# Substitutions in a nanobody directed at OmpA/MotB

The target was an OmpA/MotB protein from Pseudomonadota, possibly a single domain of it.

Target sequence: MLKPEGRAKLDDLAGKVQGINLEVVIAVGHTDSTGAAAYNQALSVRRAEAVKAYLVSKGIESNRIYTEGKGLTQPVADNATREGRSKNRRVEVEVVGTRKN

Starting nanobody, numbered sequentially along the chain: QVQLVESGGGLVQAGGSLRLSCAASGSSLDIILLGWYRQAPGKQREVVATSLSDGEINYADSVKGRFTISRDNDKNTVDLQMNNLKPEDTADYYCRALFRIRDGVIAYYWGQGTQVTVSS

Modelled complex:
Amino acid sequence: MLKPEGRAKLDDLAGKVQGINLEVVIAVGHTDSTGAAAYNQALSVRRAEAVKAYLVSKGIESNRIYTEGKGLTQPVADNATREGRSKNRRVEVEVVGTRKN
Amino acid sequence: QVQLVESGGGLVQAGGSLRLSCAASGSSLDIILLGWYRQAPGKQREVVATSLSDGEINYADSVKGRFTISRDNDKNTVDLQMNNLKPEDTADYYCRALFRIRDGVIAYYWGQGTQVTVSS
């Protein structure tokens, strides 16, 4: 289940998709550095897939959503701090498409 | 450096068939999407068919059942088999690639295009 903050961001993204000719949505899951690499790889995939499932529920075709997980390998903040780990536990979403006329 | 090399366009009578081919080349590519787009005169460029690296395939409604995309991951090629062609399929057809250069960086490339003309 996605957190309310995450759902709000995805709702905004789903709304913006209505204004474009959608090509693909790219969702990449990440973890912090706690736990084994293999566990974190699987967790990051599950996070990306949860985002995909949510976007499908908002009307985006599943075959336009690419998911992958990067586990703990791509931190964006300091894993030594609680705040840094929270920032690393994320799914990065990119929408690729062209402007409607 | 990524290069997209397209082939297979030309003139064909309505009801006929053409096969377009596109090869993506370059060093160590992490390709996310290979596909075909088209642009008819006076219209916006539109998706025709796309193949994601996880096996997902998408077709424009206007070509479903007539066009088939196929991908060869070993050769990094994507082909578009176009059957039962109609005059409204006349357009410049473009190969499109999306690939990851590095974490968080997506590169987008278009081919030069190949003209398909369908005469009535």

All structures and outcomes described here were computed, and none was measured in an experiment.

## 1. L52P, D54S and L98F

Combining L52P and D54S in the nanobody's CDR2 with L98F in CDR3 lowered predicted affinity relative to the starting design. The substitutions restricted the backbone, removed a negative charge and enlarged a hydrophobic side chain, respectively. Neither design could be placed reliably on the target, so no contact could be blamed.

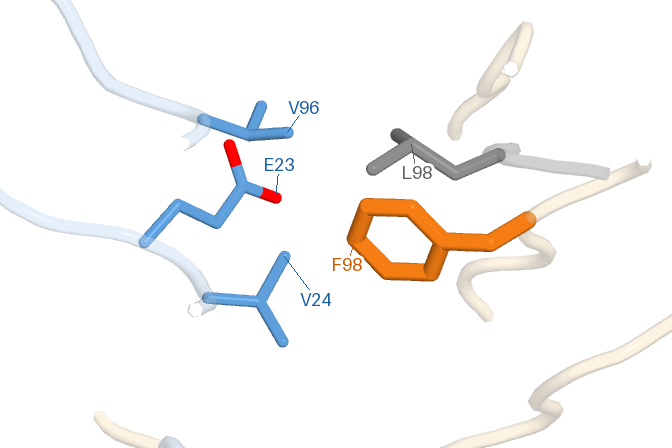
L98F is shown near target E23, V24 and V96, with the old side chain gray, the new one orange and target residues blue. Only one of the repeated predictions is pictured each time, with dashes for its possible hydrogen bonds; the description keeps to bonds found in a majority of the models.

## 2. I106M

With I106M in CDR3, predicted affinity was essentially unchanged. Methionine kept the position hydrophobic while trading a branched side chain for a flexible one. The binding mode remained uncertain, and the starting design was retained.

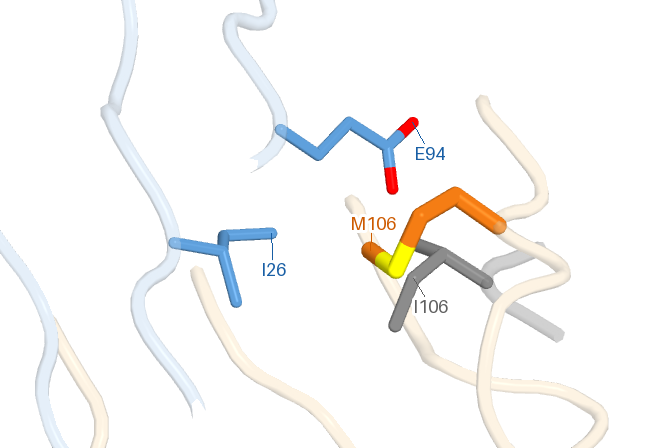
I106M is shown with target I26 and E94.

## 3. L52F, R96I and D103S

The mutant carrying L52F in CDR2 and R96I and D103S in CDR3 had lower predicted affinity. It gained an aromatic ring and lost a charge of each sign. Without a trustworthy complex, these effects could not be separated.

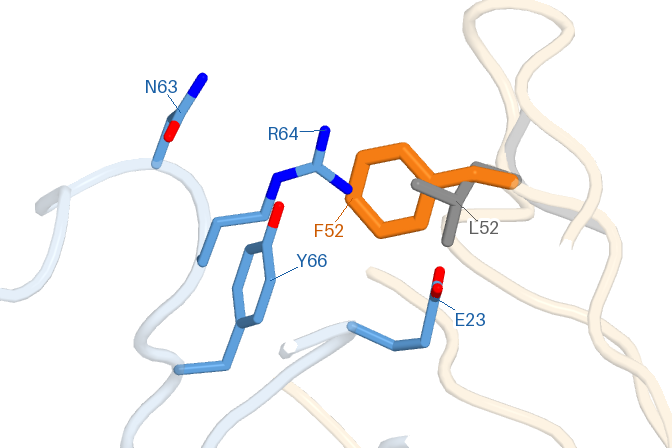
L52F is shown near target E23, N63, R64 and Y66, with the old binder laid onto the new pose.

## 4. L33I, I57N and R96N

Together, L33I in CDR1, I57N in CDR2 and R96N in CDR3 were expected to reduce affinity. Like the preceding mutant, this one lacked R96, hinting that the arginine was useful. Both carried other substitutions, however, and neither yielded dependable contacts.

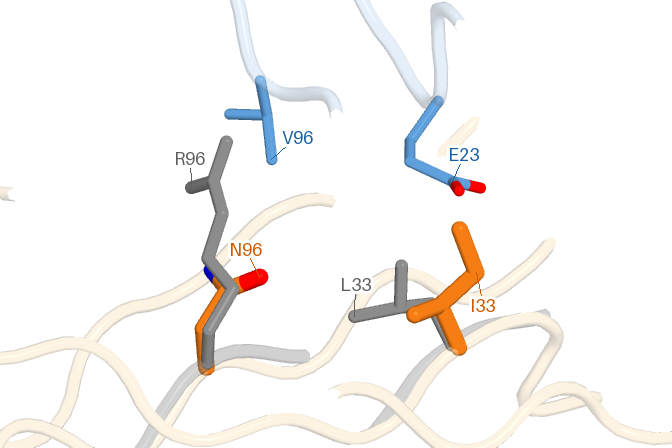
L33I and R96N are shown near target E23 and V96, with the old binder superposed on the new pose.

## 5. S53T

S53T in CDR2 left predicted affinity about where it was. Threonine preserved the hydroxyl and added only a methyl group. The nanobody's placement stayed unresolved, and the substitution was not kept.

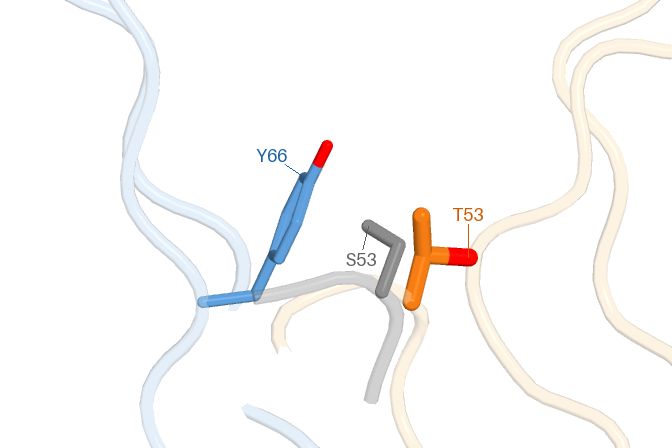
S53T is shown beside target Y66.

## 6. Y108F

Predicted affinity hardly moved with Y108F in CDR3. The ring remained and only its hydroxyl was lost, suggesting that this group contributed little in the still poorly defined complex. The starting design remained the best design so far.

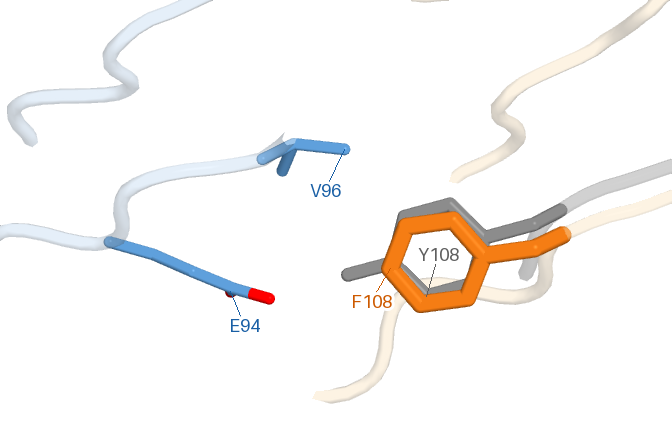
Y108F is shown with target E94 and V96.

## 7. L98A and R100I

Predicted affinity fell when L98A and R100I were introduced into CDR3. The first removed most of a hydrophobic side chain, and the second removed a positive charge. Either might have mattered, but the modelled orientation was too doubtful to tell.

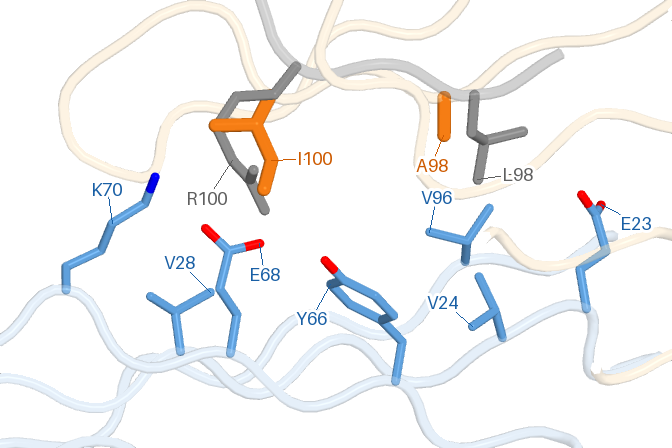
L98A and R100I are shown with target E23, V24, V28, Y66, E68, K70 and V96.

## 8. S53N and L98R

Pairing S53N in CDR2 with L98R in CDR3 gave lower predicted affinity. One polar side chain grew larger, and a hydrophobic one became charged. Again, no credible interface emerged to explain the result.

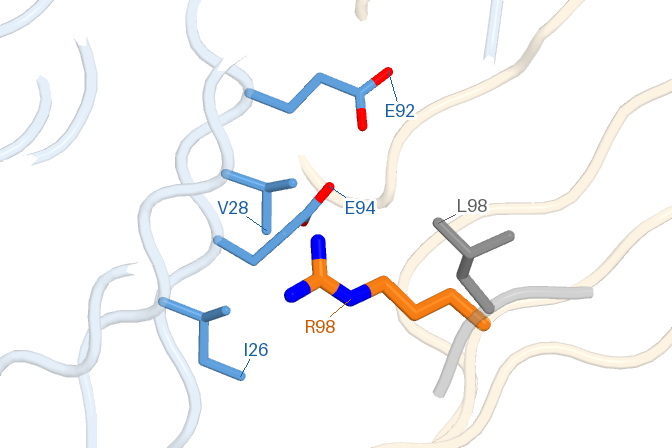
L98R is shown near target I26, V28, E92 and E94, with the old binder laid onto the new pose.

## 9. L98Q

L98Q alone was expected to reduce affinity. Although contacts remained uncertain, this mutant isolated the cost of replacing the CDR3 leucine with a polar residue of similar size. Phenylalanine, alanine and arginine had also appeared here in poorer mutants, suggesting that both the shape and the hydrophobicity of leucine mattered.

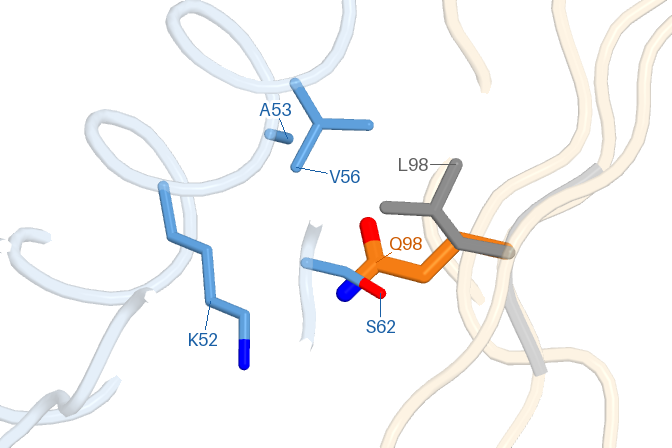
L98Q is shown near target K52, A53, V56 and S62, with the old binder superposed on the new pose.

## 10. L98Y, R100S and Y108F

Three CDR3 substitutions, L98Y, R100S and Y108F, together lowered predicted affinity. Since Y108F had been neutral alone, the loss probably came from replacing L98, R100 or both. No reliable contacts were available, and the starting design was still the best design so far.

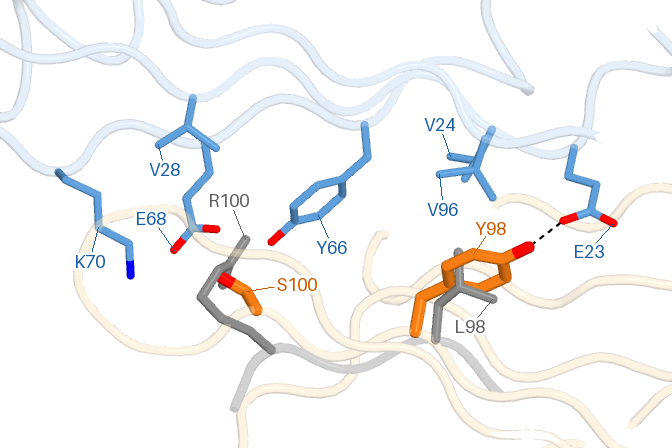
L98Y and R100S are shown with target E23, V24, V28, Y66, E68, K70 and V96.

## 11. D30K, I57Q and D103Y

Predicted affinity rose sharply with D30K in CDR1, I57Q in CDR2 and D103Y in CDR3, and this mutant became the best design so far. A well-defined complex now replaced the uncertain one. Binder K30 formed a hydrogen bond to Y66 on a target strand, while Q57 made a backbone hydrogen bond with N63 in a target loop. The ring of binder Y103 lay against the target's strand residues E92 and E94.

Removing two aspartates plausibly eased the approach to a surface rich in glutamate. Tyrosine could also cover the nonpolar stems of glutamate side chains without charge repulsion. No substitution was tested separately, so the gain belonged to the set.

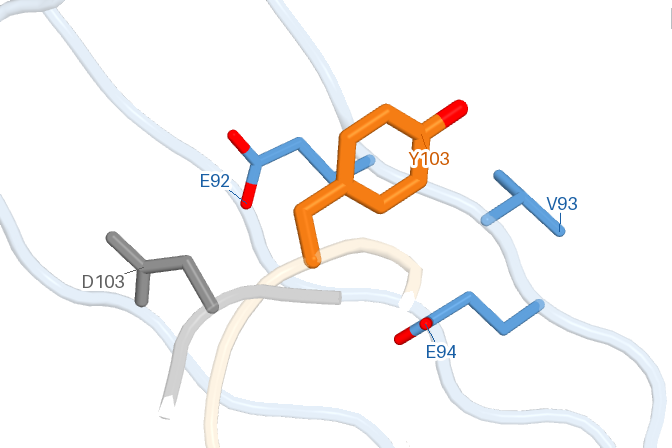
D103Y is shown near target E92, V93 and E94, with the old binder laid onto the new pose.

## 12. V105M and Y108R

Adding V105M and Y108R in CDR3 was expected to enhance affinity, and both were carried forward. Binder M105 only grazed target E94, as the valine had. R108 brushed target V96, whereas the tyrosine had made no persistent contact.

The clearer changes lay nearby: binder L98 shifted its packing from target V24 to E23, and binder I106 settled against target E94. The benefit may therefore have been indirect, arising from an adjustment of CDR3 or from added positive charge near an acidic surface.

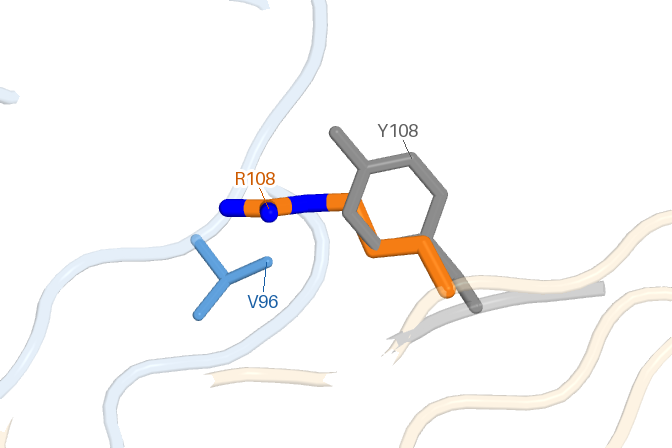
Y108R is shown beside target V96.

## 13. K30I, L52D and Y103I

The mutant with K30I in CDR1, L52D in CDR2 and Y103I in CDR3 had far lower predicted affinity than the best design so far and was discarded. It adopted a different pose, in which neither new isoleucine held a lasting contact. The hydrogen bond from binder K30 to target Y66 was gone, as was the packing of Y103 on target E92 and E94.

Binder L52 had rested against target V24 and R64. Its aspartate replacement formed a salt bridge with R64 but also came close to the like-charged target E23. The new ion pair evidently did not compensate for the combined losses.

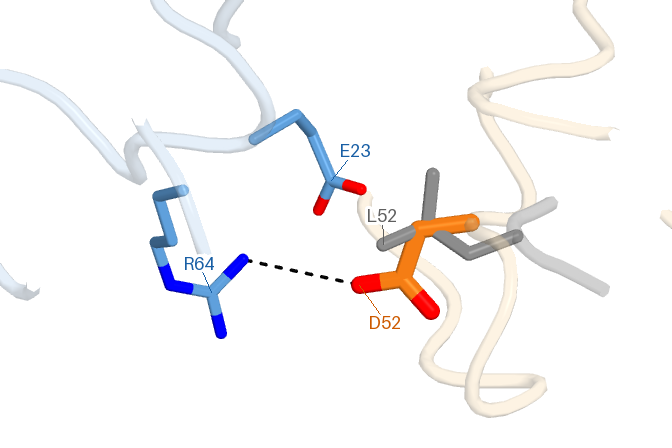
L52D is shown near target E23 and R64, with the old binder superposed on the new pose.

## 14. S53Y

S53Y in CDR2 gave higher predicted affinity and was kept in the best design so far. Serine had scarcely reached target Y66, whereas tyrosine packed against it. Binder K30 meanwhile exchanged its hydrogen bond to Y66 for a salt bridge with target E68.

Threonine at this position had made no difference, albeit in the starting design. The gain thus probably reflected the reach and broad surface of the aromatic ring, perhaps helped by the new pairing of K30.

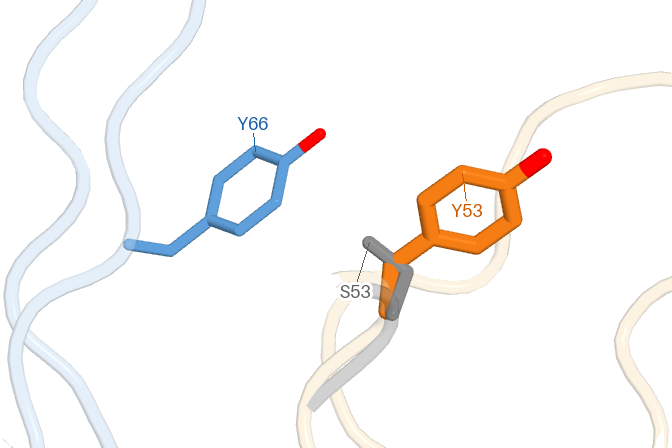
S53Y is shown beside target Y66.

## 15. Y103T and R108W

With Y103T and R108W in CDR3, predicted affinity fell steeply, and neither was retained. Binder T103 packed against target E92 and hydrogen-bonded to it, but lacked the tyrosine's packing on E94. W108 lost the arginine's light contact with target V96.

The contacts of binder L98 with target E23 and of binder I106 with target E94 also disappeared. Both had arrived with V105M and Y108R, suggesting that R108 helped position the loop, although the change at 103 could also have been responsible.

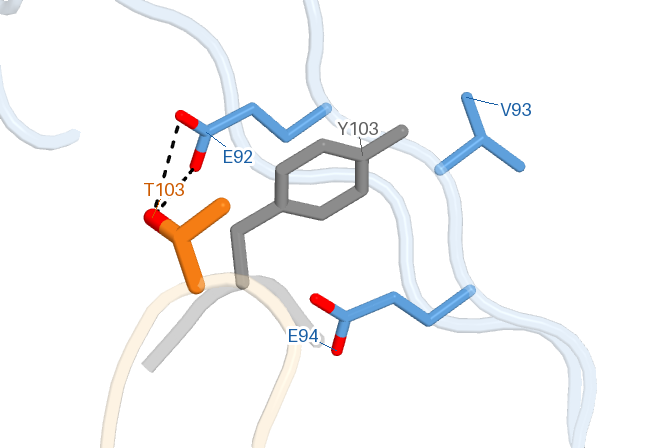
Y103T is shown with target E92, V93 and E94.

## 16. Y53D and Y103V

Y53D in CDR2 and Y103V in CDR3 were together expected to reduce affinity greatly. Neither shorter side chain stayed in contact with the target, so the aromatic packing on Y66, E92 and E94 was lost. Binder N58 also stopped packing against target R64, and binder R100 lost its salt bridge to target E94. The two tyrosines may thus have steadied neighboring interactions as well as making their own.

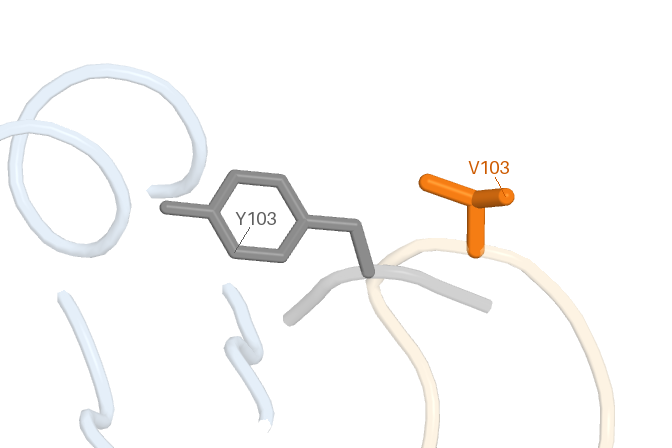
Y103V is shown with the old binder laid onto the new pose and no target residue close enough to draw.

## The final design

The best design overall was mutant 14, which carried D30K, S53Y, I57Q, D103Y, V105M and Y108R. Its interface was modelled with confidence, and its predicted affinity was far higher than that of the starting design.

Final sequence: QVQLVESGGGLVQAGGSLRLSCAASGSSLKIILLGWYRQAPGKQREVVATSLYDGEQNYADSVKGRFTISRDNDKNTVDLQMNNLKPEDTADYYCRALFRIRYGMIARYWGQGTQVTVSS

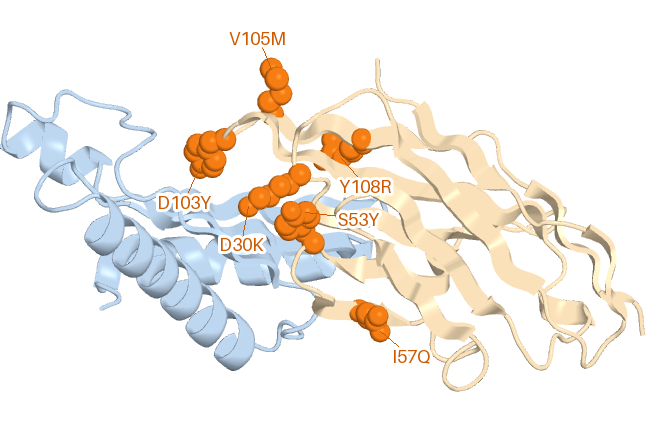
The whole final complex is shown with the target pale blue, the binder pale orange and the side chains that differ from the start as orange spheres.

## What the target wants from a binder

The predictions favored positive charges facing the glutamates on the target's strands. Binder K30 paired with E68, R96 with E23, and R100 with E92 and E94. The binder's framework Y37 added a hydrogen bond to E23.

Between these charges, the models favored aliphatic packing. Binder I32 lay on target I26 and Y66, L33 on E23 and V24, L52 on V24, R64 and Y66, L98 on E23 and V96, and I106 on E94 and V96. Aromatic rings suited binder position 53, against target Y66, and position 103, across target E92 and E94. Binder Q57 and N58 hydrogen-bonded to the target loop containing N63 and R64, and G104 made a backbone hydrogen bond with target E94.

The predictions disfavored replacing binder L52, R96, L98 or R100, shortening Y53 or Y103, and placing acidic side chains near the target's glutamates. Apart from L98Q and S53Y, these preferences were inferred from combined substitutions and modelled contacts. A new hydrogen bond or salt bridge did not rescue predicted affinity in mutants that gave up broader packing.